The target is adenylate kinase from Mycoplasmatota.

Target sequence: MKILVMGPPGAGKGSQASRIIEKYEMPSISTGQMFRDAYNAEEPIGIEAMKFIRDGNLVSDDITNKIVRLRLHKEDTTTSFLLDGYPRTVAQAAALDEMLVEMESNLDAVINILSSHDVLFERMEQRRVCKKCGRTYHLRFKKPSVDGVCDKCDGELYQREDDSHESVKRRLEIYETKTKPLLDYYSEKGILYHVNGMQDFDKVTDDIFLVLDELV

Starting minibinder: RPITLEEVKELILKMKEQQGDSPILNEALRKVDMAIDAEKKGEPLEELLGKSKNAPNDFLFKTNEALQKQ

Computed backbone of the complex, before any changes:
Amino acid sequence: MKILVMGPPGAGKGSQASRIIEKYEMPSISTGQMFRDAYNAEEPIGIEAMKFIRDGNLVSDDITNKIVRLRLHKEDTTTSFLLDGYPRTVAQAAALDEMLVEMESNLDAVINILSSHDVLFERMEQRRVCKKCGRTYHLRFKKPSVDGVCDKCDGELYQREDDSHESVKRRLEIYETKTKPLLDYYSEKGILYHVNGMQDFDKVTDDIFLVLDELV
Amino acid sequence: RPITLEEVKELILKMKEQQGDSPILNEALRKVDMAIDAEKKGEPLEELLGKSKNAPNDFLFKTNEALQKQ
């Protein structure tokens, strides 16, 4: 089973992806992790990617497509995988489809986690992070015992700069502009599945598992 | 030779100059500043940057990925 999980910032994609990987025992494909691993192993593609970063540039789509292609030729991805953070554009989605066709394969499903802007604002604006241990809190759903203080290590809690109202608004606008065409792409291919992301996290997981259990 | 935290800070500032003001880069800068202060005090860095031996480089890759996702 070969799948992609999508959703706006604050939708819980990463946490849901972790649960999917555990239940269905599939490899996770993360371009960010692959670049870090390749660089730390002194592989040419990791070194090339770091050159872009050291010049203050984003890693190019060409390099990103190359590392994904290298990953998909490994035996552990032959029957199953979950893609996380790629594709992010229609151009990357088309490149992925071309890779998979060459390998006599295809994506089976794209899971889109739907949430309202109001829910996403609340989740991201109410998030707090410990400066010392990185433990996360939510001022409504996962409160610390003492305001502004981490339960684990007594470190000070802070709001991330990218969780401010204006930052979240910009991130959601970017998502709608850049990522929505990708949803249309997969909808036209008949493999896009929506799940209600405005539920408790475990209920979102249950709905995802209902979709995926029909595909195995 | 290994990249220093001061060099990581310079790269984040360069990214900010080239790509414009970004809350992601501002948060990355905050974390690097806290890591520089922790290093000067002899405090552990893994809570700020992660446990990797190449934590400064891994941080740069994570920052780049976050910028691409925004």
């Amino acid at each position: 089973m070969k799948i992609l999980v999508m959703g706006p910032p604050g939708a819980g994609k990463g946490s849901q992806a972790s649960r999917i990987i555990e239940k269905y025992e599939m490899p996770s494909i993360s371009t960010g992790q692959m670049f870090r691993d390749a660089y730390n192993a002194e592989e040419p593609i990791g070194i090339e990617a770091m050159k872009f970063i050291r010049d203050g540039n984003l890693v190019s789509d060409d390099i990103t497509n190359k590392i994904v292609r290298l990953r998909l030729h490994k035996e552990d991805t032959t029957t199953s995988f979950l893609l996380d953070g790629y594709p992010r554009t229609v151009a990357q989605a088309a490149a992925l489809d071309e890779m998979l066709v060459e390998m006599e394969s295809n994506l089976d499903a794209v899971i889109n986690i739907l949430s309202s802007h109001d829910v996403l604002f609340e989740r991201m604006e109410q998030r707090r992070v410990c400066k010392k241990c990185g433990r996360t809190y939510h001022l409504r759903f996962k409160k610390p015992s003492v305001d502004g203080v981490c339960d684990k290590c007594d470190g000070e809690l802070y709001q991330r700069e990218d969780d401010s109202h204006e930052s979240v608004k910009r991130r959601l606008e970017i998502y709608e502009t850049k990522t929505k065409p990708l949803l249309d792409y997969y909808s036209e291919k008949g493999i896009l599945y929506h799940v209600n992301g405005m539920q408790d996290f475990d209920k979102v997981t249950d709905d995802i598992f209902l979709v995926l259990d029909e595909l195995v | 030779r290994p990249i220093t935290l001061e060099e990581v800070k310079e790269l984040i500032l360069k990214m900010k100059e080239q790509q414009g003001d970004s809350p992601i880069l501002n948060e990355a800068l905050r974390k690097v500043d806290m890591a520089i202060d922790a290093e000067k005090k002899g405090e552990p860095l893994e809570e700020l940057l992660g446990k990797s031996k190449n934590a400064p480089n891994d941080f740069l890759f994570k920052t780049n990925e976050a910028l691409q996702k925004q």

All structures and binding outcomes here are computed predictions, not measurements.

Problem: With the starting design as the reference, where does a candidate with N to A at binder position 64 land?

Solution: Below the reference in predicted binding. N64, in helix 3, rests against target I53 and L58 and hydrogen-bonds to the backbone of target N57 and V59. Alanine's side chain cannot make those bonds, a plausible cause, although the candidate's placement is too uncertain to show its contacts.

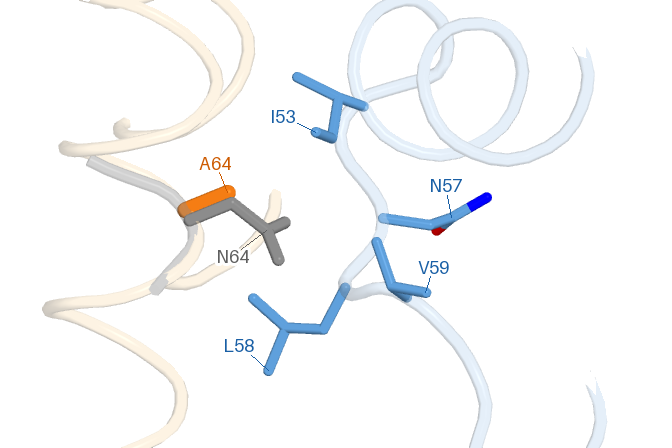
N to A at position 64, with the old side chain gray, the new one orange, and target I53, N57, L58 and V59 blue. Dashes in these pictures mark polar contacts in a single prediction; a bond that most other predictions lack is treated as absent in the text.

Problem: What is the verdict on N to I at position 64?

Solution: Unfavorable, with weaker predicted binding. No reliable bound arrangement emerges. Isoleucine offers more nonpolar surface than alanine, but that apparently cannot substitute for an amide that bonds to the target backbone.

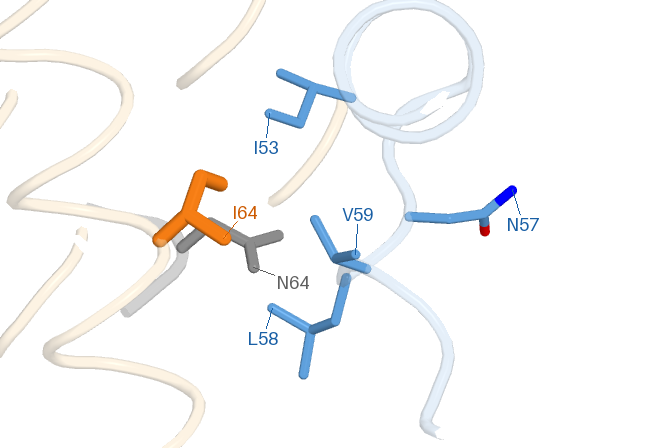
N to I at position 64, beside target I53, N57, L58 and V59.

Problem: Compared with the reference, does E to Y at position 47 improve binding?

Solution: No, predicted binding is on a par. In this binder loop, glutamate touches target C133, whereas tyrosine lies along target K131 through G134 and hydrogen-bonds to the K131 backbone. The broader contact brings no clear advantage, so E47 stays.

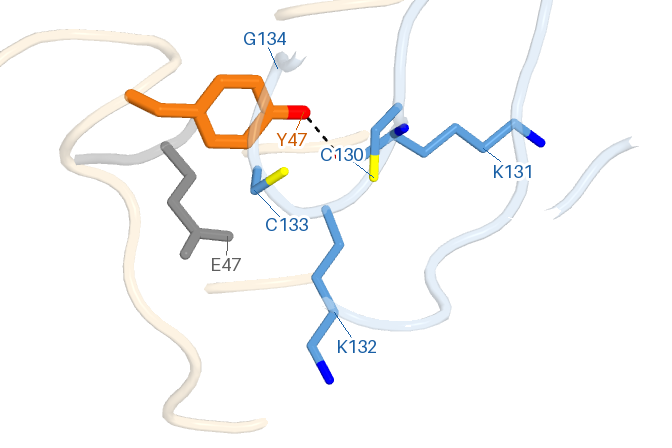
E to Y at position 47, with target C130 through G134.

Problem: Does D to Q at position 58 help or harm binding?

Solution: Neither, really, in the prediction. Both side chains reach from helix 3 to touch target R36 and hydrogen-bond to target N40, and glutamine adds a bond to the R36 backbone. The shared contacts may be all this site needs, and D58 remains.

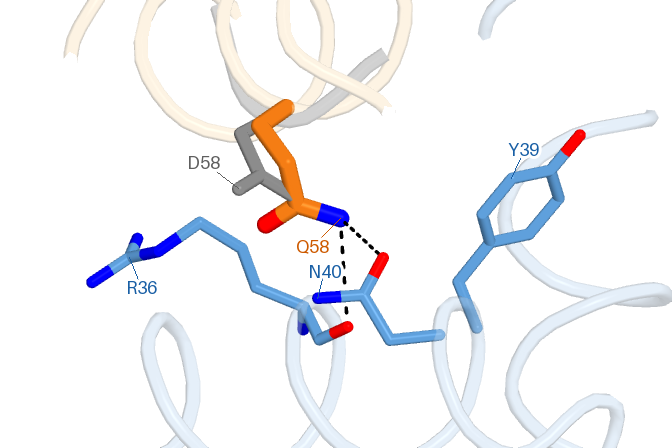
D to Q at position 58, near target R36, Y39 and N40.

Problem: Can N to L at position 64 be regarded as beneficial for engaging the target?

Solution: No, it is predicted to be severely detrimental, and the binder cannot be placed reliably. Leucine is close to asparagine in size but lacks its amide. Three nonpolar replacements all fall short, suggesting that the hydrogen bonds matter more than simply filling the space.

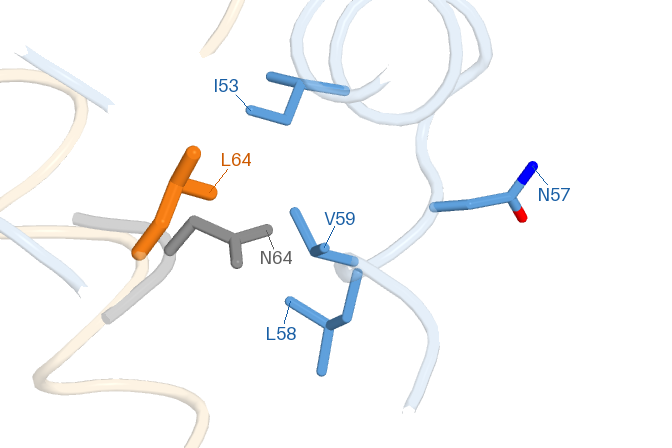
N to L at position 64, with target I53, N57, L58 and V59.

Problem: Where does L to I at position 67 land relative to the reference?

Solution: On par in predicted binding, so L67 stays. Either isomer leans from helix 3 onto target L58, which seems to accept both shapes. A new contact between binder Q70 and target I174 makes no evident difference.

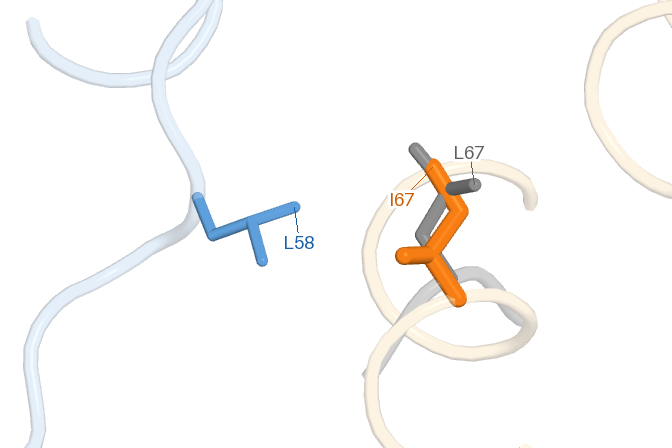
L to I at position 67, next to target L58.

Problem: What is the verdict on P to V at position 23?

Solution: Neutral, with predicted binding essentially unchanged. Proline in helix 2 touches target E161, D162 and S167, and valine keeps the first two. Either small nonpolar residue appears adequate, and P23 is retained.

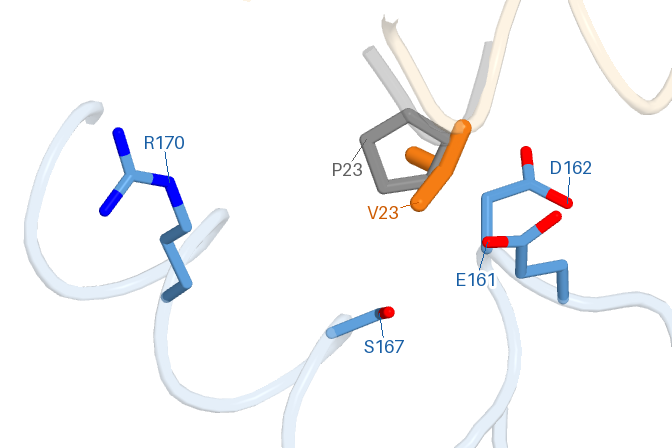
P to V at position 23, with target E161, D162, S167 and R170.

Problem: Does the candidate with L to I at position 11 bind better than the reference?

Solution: Yes, predicted binding improves greatly. Both residues sit in helix 1 against target R54, and the candidate gains a contact between binder K14 and target G56. Isoleucine branches closer to the backbone and may seat the helix differently, but so small a contact change does not explain so large a gain. This candidate becomes the reference.

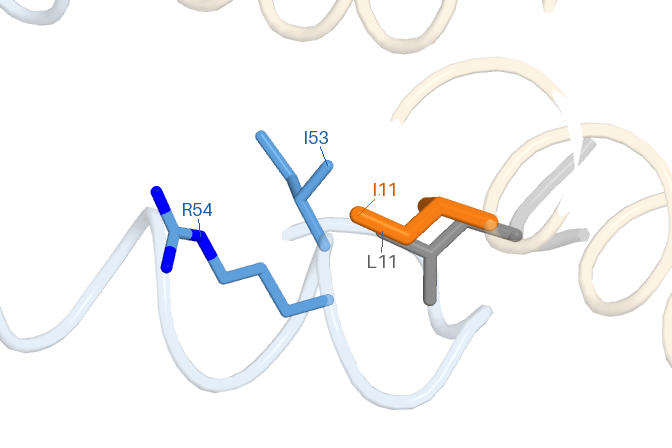
L to I at position 11, beside target I53 and R54.

Problem: Does G to K at position 42 help or harm?

Solution: It harms predicted binding. Neither residue has a lasting target contact from this loop, and binder I24 even gains one with target D162, so the contacts do not explain the decline. The loop may need a backbone shape that glycine adopts more easily.

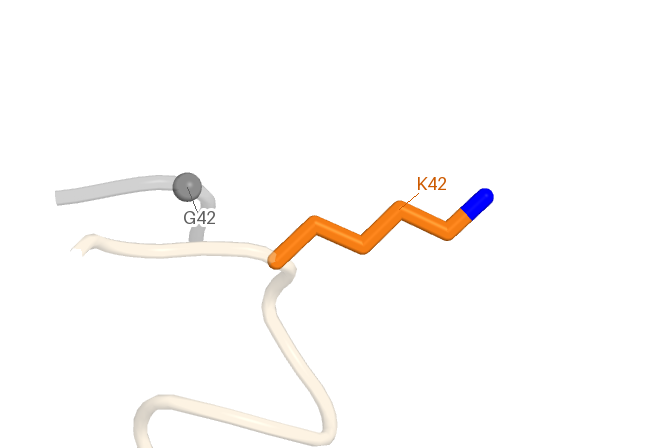
G to K at position 42, with no target residue close enough to draw.

Problem: Is N to Y at position 26 beneficial for engaging the target?

Solution: No, it is predicted to be inconsequential, and N26 stays. Asparagine in helix 2 touches target E161 and hydrogen-bonds to it, while tyrosine only touches it. This particular bond therefore looks dispensable.

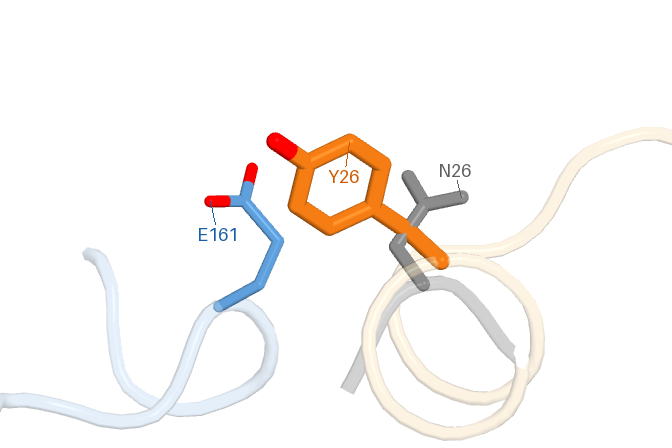
N to Y at position 26, next to target E161.

Problem: Where does Q to A at position 68 stand against the reference?

Solution: Below it in predicted binding. Glutamine in helix 3 lies against target L58 and hydrogen-bonds to target R88 and the V59 backbone. Alanine keeps only R88 as a partner, through contact and a backbone hydrogen bond. Binder E65 also trades its salt bridge with target R36 for contacts with target S30 and G32. Glutamine's reach and polar tip probably help anchor this end of the helix.

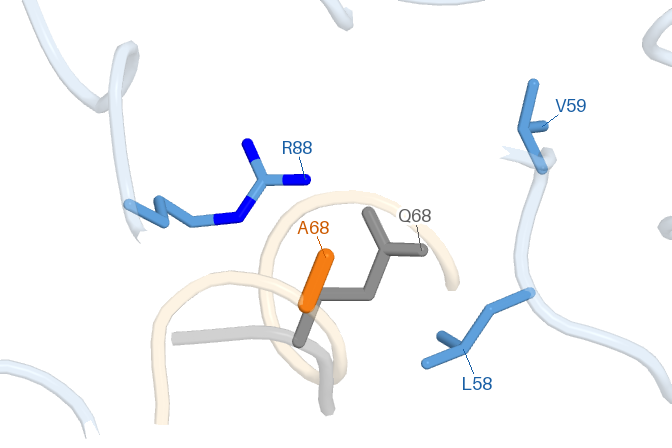
Q to A at position 68, with target L58, V59 and R88.

Problem: What is the verdict on E to V at position 47?

Solution: Unfavorable, as modelled binding weakens. In the current reference, glutamate only grazes target C133, G134 and R135, while valine settles against C133. Lost charge alone is an unlikely cause, since uncharged tyrosine is tolerated in the starting design. Valine's short, branched, wholly nonpolar side chain may suit the loop poorly.

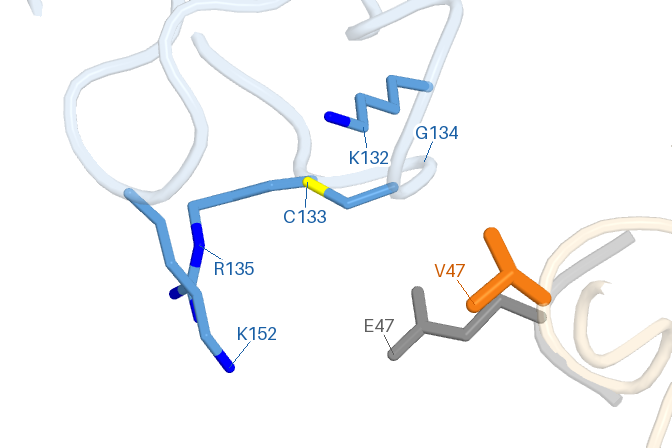
E to V at position 47, near target K132 through R135 and K152.

Problem: Compared with the reference, does K to I at position 31 improve binding?

Solution: Yes, predicted binding improves. Lysine in helix 2 has no persistent target partner, whereas isoleucine brushes target Y158 and R160. Binder I24 gains contact with target D162, and binder E47 with target G134 and R135, although binder K14 leaves target G56. Removing a positive charge near R160 may help, or the benefit may be indirect. This candidate, carrying I11 and I31, becomes the reference.

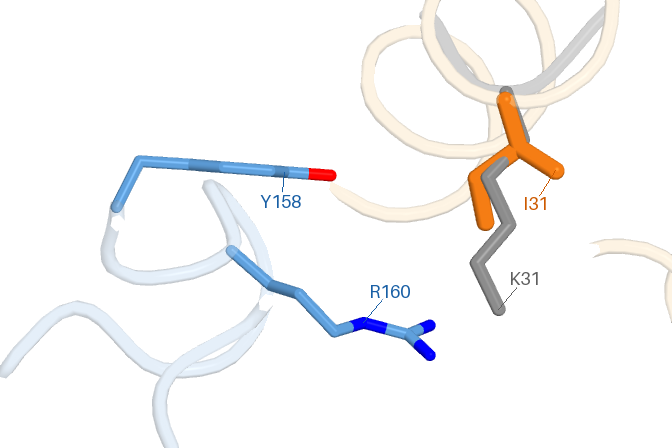
K to I at position 31, with target Y158 and R160.

Problem: Does I to V at position 11 help or harm?

Solution: Neither, according to the prediction, so I11 stays. Valine is one carbon smaller but still meets target I53 and R54. Like isoleucine and unlike leucine, it branches at the beta carbon, which supports the idea that shape matters more than size here.

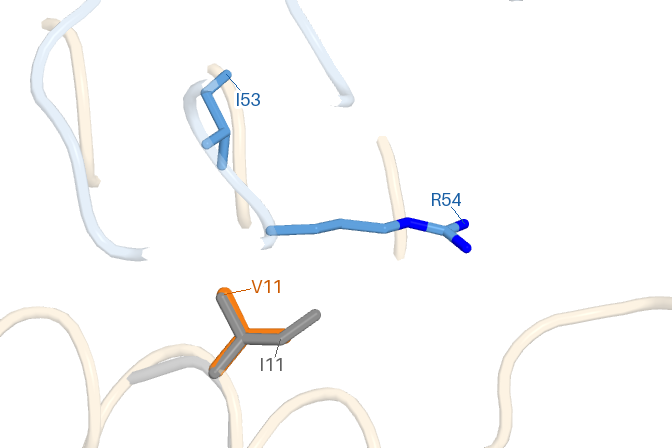
I to V at position 11, beside target I53 and R54.

Problem: Can Q to R at position 18 be regarded as beneficial?

Solution: No, its predicted effect is negligible, and Q18 stays. From helix 1, both residues hydrogen-bond to the backbone of target D55 and touch target G56, so either long hydrogen-bond donor seems to serve. Elsewhere, binder E47 loses its contact with target G134 and its salt bridge with target K152 at no apparent net cost.

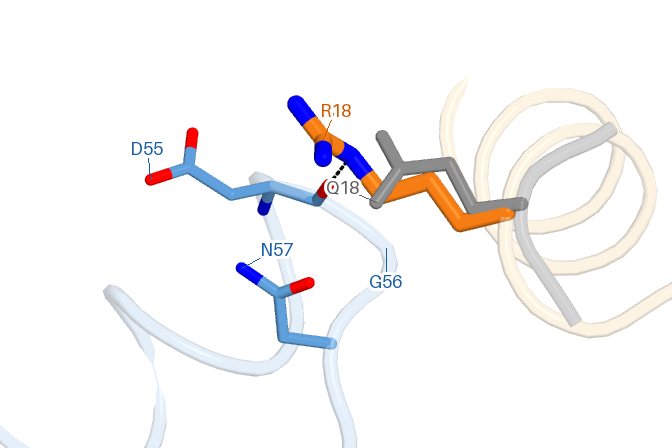
Q to R at position 18, with target D55, G56 and N57.

The best design overall carries L to I at position 11 and K to I at position 31. Its interface is modelled with confidence, and its predicted binding is far better than the starting design's.

Final sequence: RPITLEEVKEIILKMKEQQGDSPILNEALRIVDMAIDAEKKGEPLEELLGKSKNAPNDFLFKTNEALQKQ

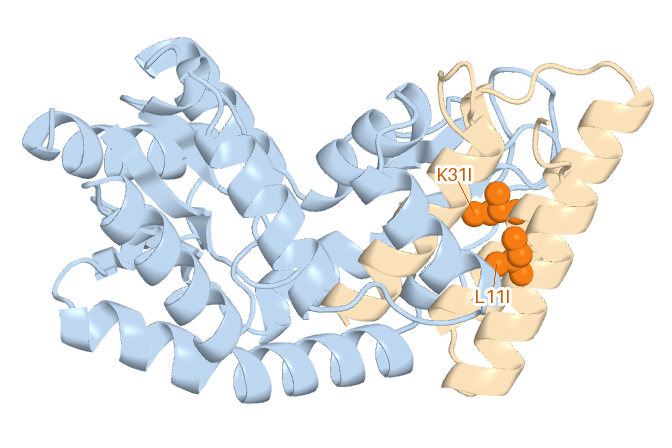
The final complex, with the target pale blue, the binder pale orange, and the side chains that differ from the start as orange spheres.

The predictions favor a binder whose helix 3 combines nonpolar packing with well-placed amides. Binder F61, never varied here, nestles among target F35, Y39, M50 and I53, while binder N64 and Q68 hydrogen-bond to the backbone of target V59. Helix 1 does best with a beta-branched residue, I or V, at position 11 against target I53 and R54. Helix 2 follows the target from Y158 to D162 and fares better with isoleucine than lysine at position 31.

Binder positions 18, 23, 26, 58 and 67 each tolerate the one alternative tried, and extra contacts alone do not ensure stronger predicted binding. The replacements to avoid are nonpolar residues at position 64, especially leucine, along with alanine at 68, valine at 47 and lysine in place of the loop glycine at 42.